The target is a KTSC domain-containing protein from Eubacteriales.

Target sequence: MNGKRMCQSYEIIDSRRVGDTEVVLGYSPTEVSPYVTWKCYAYDNFQGYNYGRYFGDEQAARKNMKQRVDELREELPPGHPDWKPRRHRKDPGMER

Starting nanobody (VHH), numbered sequentially along the chain: EVQVVESGGGLVQPGGSLRLSCAASGFSFSEYGGVIGWYRQAPGNQHERVAIIYDDGGTDYPDSVKGRFTISRDNAKNTGYLQMNSLKSEDTAVYYCATQVDGYPNPPSRYWGQGTQVTVSS

The two are predicted to dock like this:
């Protein structure tokens, strides 16, 4: 009851902040795609939900969430507390 | 404006095959992703989802079509596909493509096509 974070029918069930960006995981039992990840930004106090990616199961969504978090950490300046060195992989088709 | 157009329906004998296409415009799957679903409705029945493909390429099918229908997508062509094999008279319906894409900048919007008729008859 207290303080559910919602975006339409999706409840935000997890989030991770990297710099001025937040990656959130949403769940809705009533949507055809029950899981989603979005990006939210500091400039609007994290009120907008952007660049959604939609999944049929939680494991797929959490894998995407981690991937988005890792990408954001690699893009920070090297002196930032959340910075992580870029790792170039053989995973070229999953950037979005 | 986002538009979705189905094609590939027709008349086919039992045991035959058809491939449906779902062409989207006004939106780019290669840039934004999105969920593509196929639904069907026979006269007097409710809509039934027959296939869905998610952003990670995962798929889901009801038992009535599992093993016979295959959904796929080509994001570079902004197009989804439904390959229907081993067709039965019970598959006769109007088939609809629907996409679920980001509602910019907010949550998703769903867009439906006008439907394409599939008739399986001897």

All structures, and every verdict on whether a substitution strengthens, weakens or maintains binding, are computed rather than measured.

The first mutant combines S30R, Y54F and D60Y, and is disfavored by the calculation. Binder Ser30 and Asp60 have no lasting contact with the target. Binder Tyr54, in CDR2, hydrogen-bonds to the backbone of target Val32 and lies against target Ser33, Tyr54, Phe55 and Gly56. Phenylalanine keeps the ring but lacks the hydroxyl for that bond. The mutant cannot be placed reliably on the target, so the responsible substitution is unknown. The starting nanobody remains the working design.

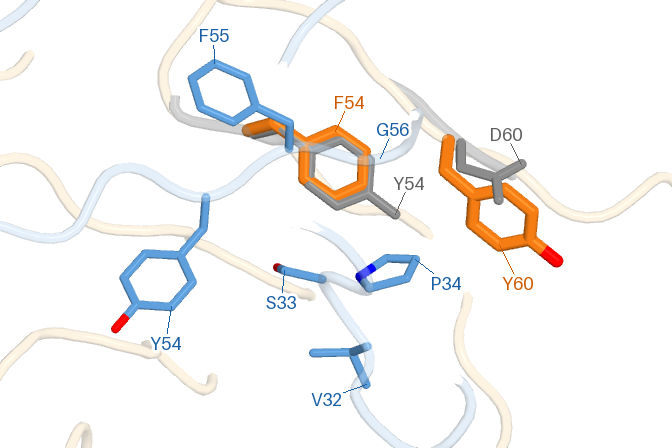
Y54F and D60Y, with old side chains in gray, new ones in orange, and target residues including Val32, Tyr54 and Phe55 in blue. Dashes in these pictures mark polar contacts in a single prediction; the text counts only contacts that most of the models share.

With V35Q, D56V and R110W, predicted binding is weaker. In the working design, binder Val35 rests on target Tyr54, binder Asp56 on target Phe55, and binder Arg110 on target Val32. The substitutions alter polarity or bulk in every CDR at once, and without a dependable model of the complex their effects cannot be separated.

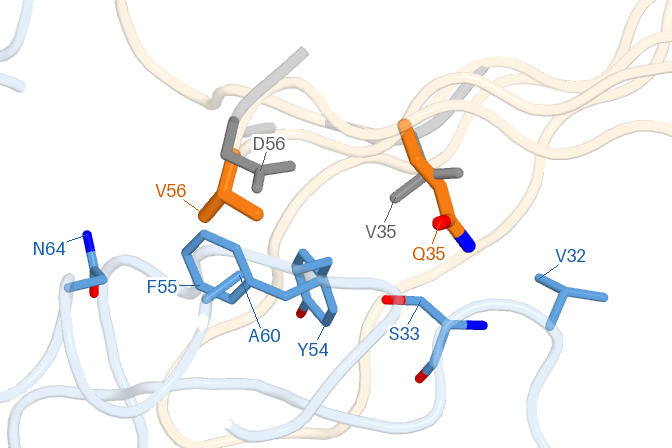
D56V and V35Q, overlaid on the working design's pose, with target Val32, Tyr54 and Phe55.

The mutant carrying V35A, Q100M and P107Y is about level by the score. The smaller Ala35 only grazes target Ser33 and Tyr54. In CDR3, Met100 trades glutamine's hydrogen bond to target Tyr10 for packing against target Tyr54. Binder Tyr107 meets target Gln8 as the proline does, and binder Pro108 joins it there. Gains and losses may cancel, and the substitutions are not kept.

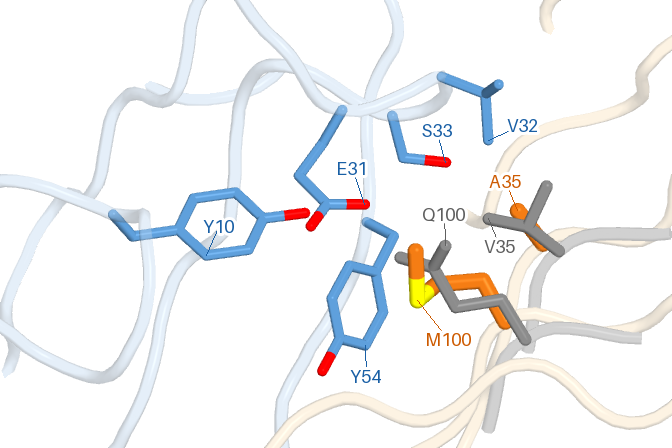
Q100M and V35A, with target Tyr10, Ser33 and Tyr54.

Y54I alone is expected to give a weaker binder. Isoleucine is hydrophobic, but it has neither the hydroxyl that reaches target Val32 nor a flat ring to lay against target Ser33, Phe55 and Gly56. No trustworthy pose emerges, though the result suggests that hydrophobicity is not enough at this position.

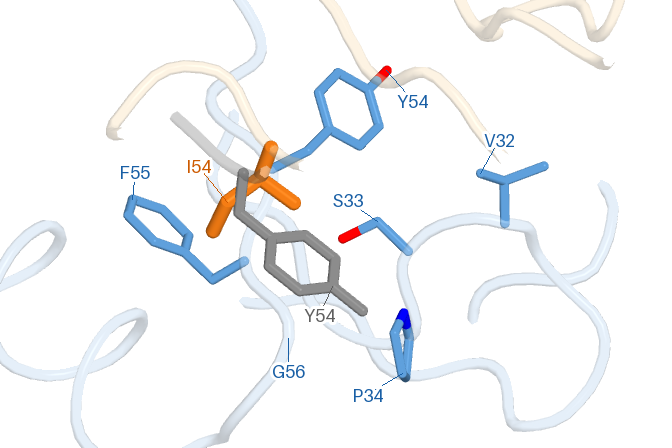
Y54I, with target Val32, Ser33, Phe55 and Gly56.

D55W, D56Y, Q100G and R110M together are inferior by the score. Binder Asp55 normally lies against target Arg53 and hydrogen-bonds to the backbone of target Tyr54, in a strand, through both its side chain and its main chain. Tryptophan probably fits that arrangement poorly, and Gly100 has no side chain to bond to target Tyr10. The mutant's placement is uncertain, so these remain possible causes only.

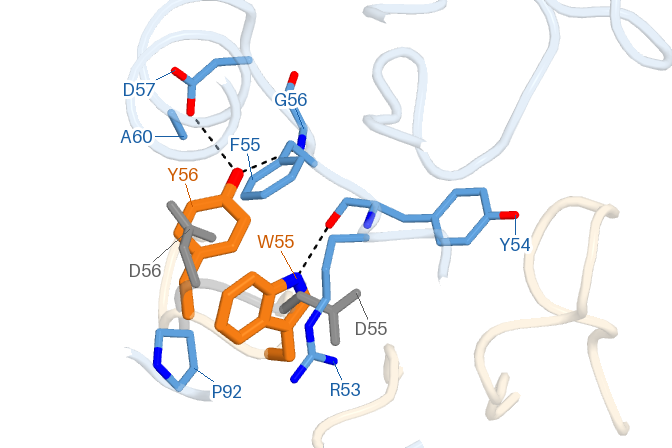
D55W and D56Y, with target Arg53, Tyr54 and Phe55.

With Y32R, Y54F and P108V, the modelled interaction gets stronger. In CDR1, Arg32 keeps the backbone hydrogen bond to target Arg53 but gives up tyrosine's contact with target Tyr51. Binder Phe54 loses the bond to target Val32 while still covering target Ser33, Phe55 and Gly56. In CDR3, where Pro108 lies on target Tyr10 and Tyr54, Val108 meets target Gln8, Tyr10 and Trp38 and forms a backbone hydrogen bond to Gln8. Neighboring binder Pro107 gains target Trp38 and Tyr49. Replacing proline frees a backbone NH and may let the loop settle closer, although no substitution is isolated here. This mutant becomes the working design.

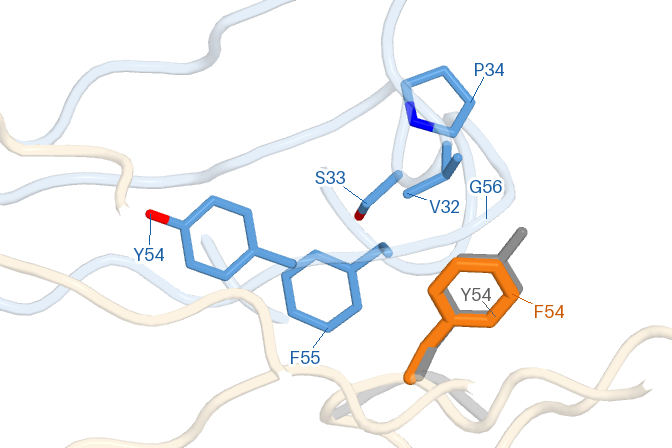
Y54F, with target Val32, Ser33, Phe55 and Gly56.

The single substitution V108K weakens predicted binding. A compact hydrophobic side chain beside target Tyr10 and Trp38 becomes long and charged. There is no reliable pose to inspect, but the cost of partly burying a charge is a plausible explanation.

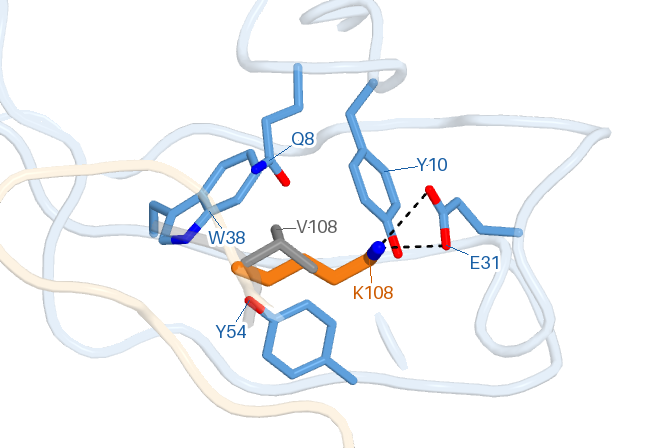
V108K, with target Gln8, Tyr10 and Trp38.

A mutant with E31Y, G33E and V101W is disfavored by the calculation. Binder Glu31 has a backbone hydrogen bond to target Arg53, while binder Gly33 and Val101 only brush target Arg53 and Tyr54, respectively. All the replacements are larger and might crowd the interface or reshape the loops, but the model is too uncertain to tell.

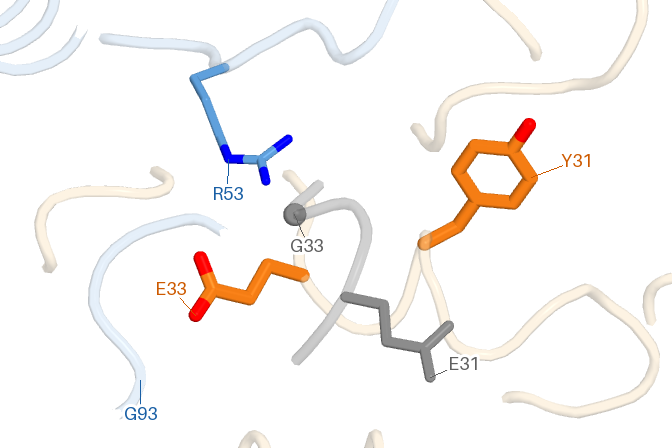
E31Y and G33E, superimposed on the working design's pose, with target Arg53 and Gly93.

R32Y, V35I and R110T leave predicted binding essentially unchanged. Binder Tyr32 recovers the contact with target Tyr51 but loses the backbone bond to target Arg53. Binder Ile35 sits on target Tyr54 as valine does, and Thr110 lets go of target Val32. Binder Gln100 also switches its hydrogen bond from target Tyr10 to target Glu31. These look like even exchanges, and the working design stays as it is.

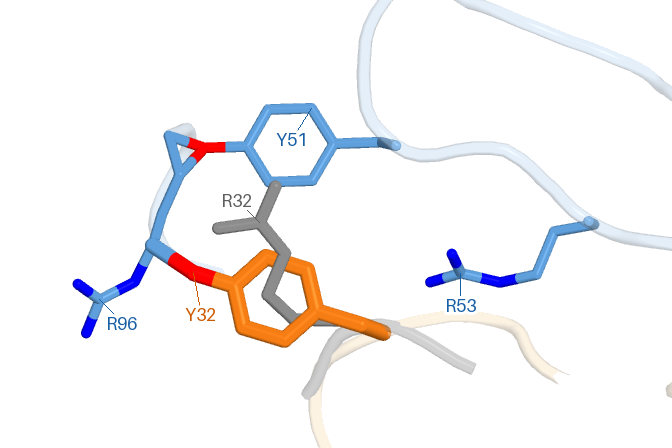
R32Y, with target Tyr51, Arg53 and Arg96.

The combination of F54R, D56P, D102N and V108I is expected to be a much weaker binder. Binder Asp102 hydrogen-bonds to target Tyr54 and to the backbone of target Tyr51 and Gly52, a network that neutral asparagine may not reproduce. Arg54 puts a charge in place of the binder's packed ring, Pro56 constrains CDR2, and Ile108 adds bulk. No credible pose is available to apportion the loss.

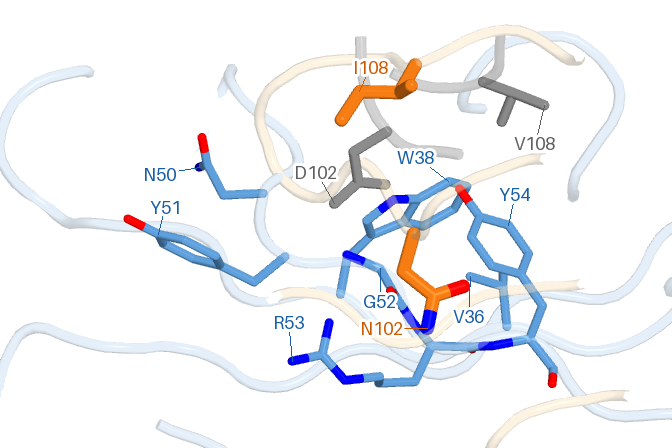
D102N and V108I, laid over the working design's pose, with target Trp38, Tyr51, Gly52 and Tyr54.

F54E by itself makes the modelled interaction far weaker. The ring that covers target Ser33, Phe55 and Gly56 gives way to a carboxylate, and the binder no longer has a well-defined placement. Together with the isoleucine result, this suggests that the patch prefers an aromatic partner.

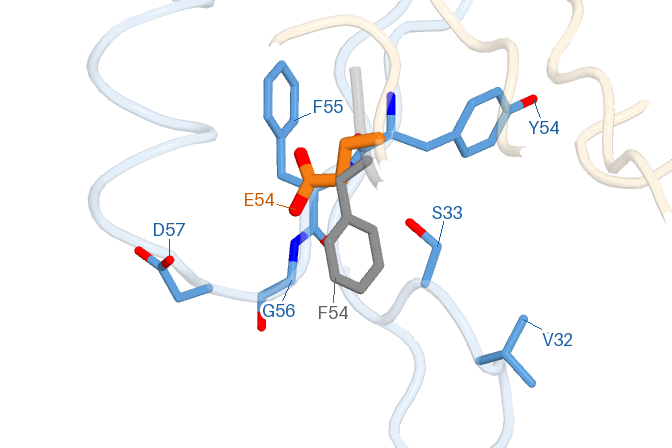
F54E, overlaid on the working design's pose, with target Ser33, Phe55 and Gly56.

S30R by itself is strongly favored by the calculation. Neither serine nor arginine at this CDR1 position holds a steady contact with the target, and elsewhere binder Pro107 loses its contact with target Gln8. The contacts therefore do not explain the gain. Arg30 enters the working design, and its earlier appearance in a disfavored mutant shows how a combination can conceal a useful substitution.

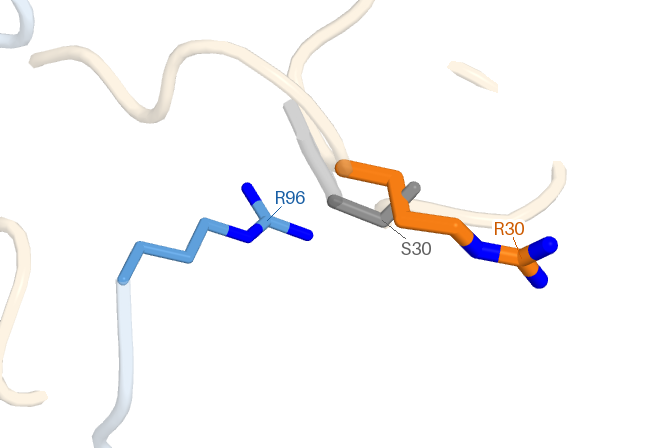
S30R, with target Arg96.

With P107Y, predicted binding is much weaker. Binder Pro107 now nestles against target Cys7, Trp38 and Tyr49, whereas tyrosine reaches only target Gln8. Other contacts shift: binder Asn106 gains a hydrogen bond to the backbone of target Tyr49, but binder Phe54 parts from target Tyr54 and binder Asp102 stops packing against target Tyr51. Proline's compact ring seems to suit this version of the loop, and it stays.

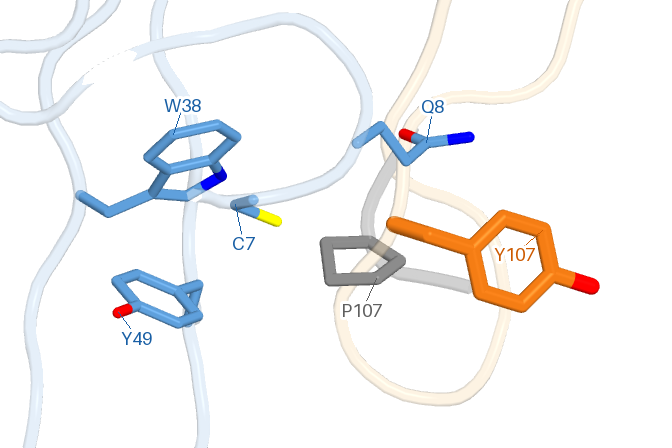
P107Y, with target Cys7, Gln8, Trp38 and Tyr49.

The mutant with F54I, D55K, D56A and Q100I is far inferior by the score. It removes the CDR2 ring, reverses the charge that meets target Arg53, trims the side chain on target Phe55, and removes the amide that bonds to target Tyr10. Repulsion between binder Lys55 and target Arg53 may contribute, though no reliable structure confirms it.

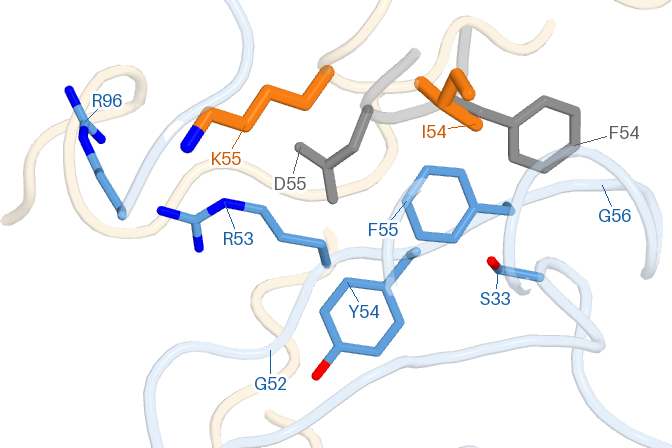
F54I and D55K, superimposed on the working design's pose, with target Ser33, Arg53, Tyr54 and Phe55.

V35I on its own is disfavored by the calculation. Binder Ile35 keeps valine's contact with target Tyr54 and extends to target Ser33. The added contact does not explain the loss, and it is a reminder that touching more of the target need not mean fitting it better.

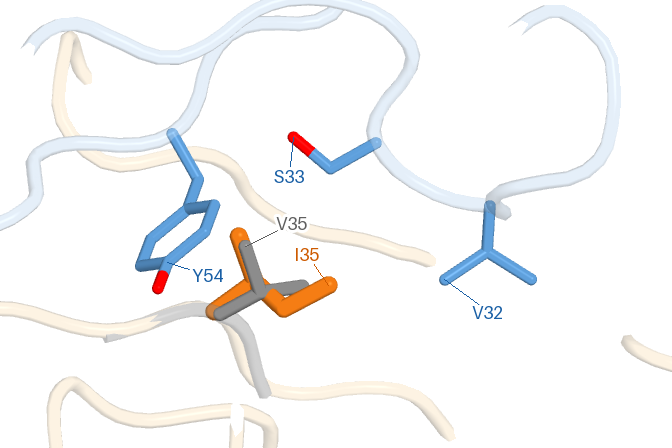
V35I, with target Val32, Ser33 and Tyr54.

When G34A, V35I and G58S are combined, the modelled interaction gets much weaker. Binder Ala34 only skims target Tyr54, as glycine does, Ile35 moves from that residue to target Ser33, and position 58 still has no steady contact. Although CDR3 gains some contacts, binder Glu31 and Arg32 lose their backbone bonds to target Arg53. Glycine allows backbone shapes that other residues resist, so replacing it may distort these loops.

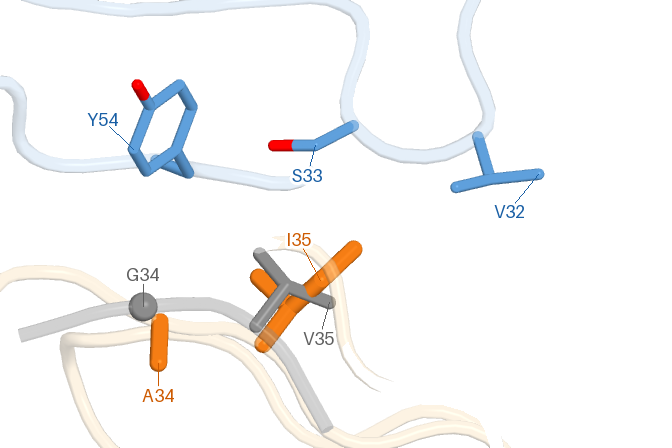
V35I and G34A, with target Val32, Ser33 and Tyr54.

The mutant with V35I, G103L, Y104E and P107Y is expected to be a stronger binder. Binder Ile35 stays on target Tyr54, Leu103 makes no lasting contact, and Glu104 just reaches target Tyr49. Binder Tyr107 gives up proline's packing and only grazes target Gln8. Around them, binder Asp102 gains a hydrogen bond to target Trp38 and packing against target Tyr54 while releasing target Tyr51. Binder Pro105 meets target Asn50, and binder Val108 loses its backbone bond to target Gln8. Since V35I and P107Y are each disfavored alone, the gain presumably depends on the other substitutions or on the combination, perhaps through a reshaped CDR3. All four pass into the working design.

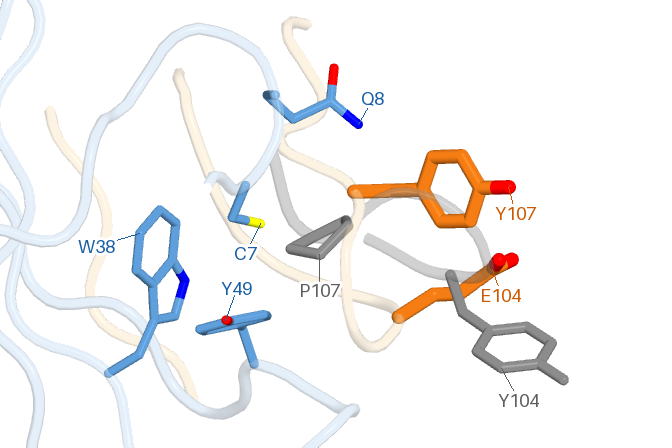
P107Y and Y104E, with target Cys7, Gln8, Trp38 and Tyr49.

R110T alone is superior by the score. By now binder Arg110 only brushes target Glu31, and threonine makes no steady contact, so the effect appears indirect. Binder Arg32 settles against target Tyr51, binder Asp102 regains its bond to that residue's backbone, and binder Val108 recovers its backbone bond to target Gln8. In exchange, the bonds from binder Asp102 to target Trp38 and from binder Asn106 to target Gln8 disappear. The substitution is kept.

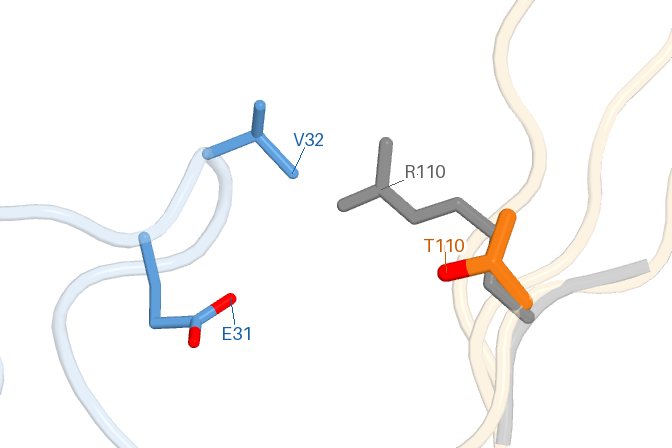
R110T, with target Glu31 and Val32.

The best design overall carries S30R, Y32R, V35I, Y54F, G103L, Y104E, P107Y, P108V and R110T. Its predicted binding is far stronger than that of the starting nanobody, and its interface is modelled with confidence.

Final sequence: EVQVVESGGGLVQPGGSLRLSCAASGFSFRERGGIIGWYRQAPGNQHERVAIIFDDGGTDYPDSVKGRFTISRDNAKNTGYLQMNSLKSEDTAVYYCATQVDLEPNYVSTYWGQGTQVTVSS

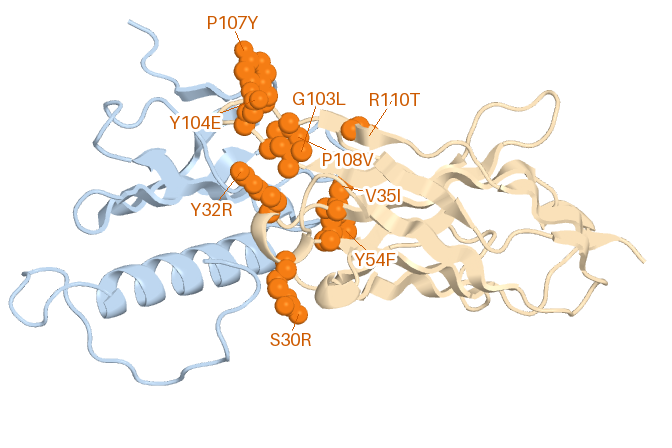
The whole final complex, with the target in pale blue, the binder in pale orange, and side chains that differ from the start as orange spheres.

The predictions favor a binder that grips the target from Tyr49 to Gly56 through backbone hydrogen bonds and aromatic packing. In CDR2, that means an aromatic ring at position 54, alongside the retained Asp55 bonded to the target strand, Asp56 against target Phe55, and Ile52 against target Val32. In CDR1, positions 31 and 32 make backbone bonds to target Arg53, and a modest hydrophobic side chain at 35 rests on target Tyr54. In CDR3, Asp102 bonds to target Tyr51, Gly52 and Tyr54, Pro105 and Asn106 engage target Asn50 and Tyr49, Gln100 bonds to target Glu31, and a compact valine at 108 supplies packing and a backbone bond at target Gln8. Binder Arg30 and Thr110 are also favored, despite having no steady target contact.

The predictions argue against isoleucine or glutamate at binder position 54 and lysine at 108. More tentatively, because the evidence comes from combinations, they discourage replacing binder Asp55, Asp56, Asp102 or the glycines at 33 and 34. The preferences at binder positions 35 and 107 appear to depend on the surrounding loops, so substitutions there are best judged in the design that will carry them.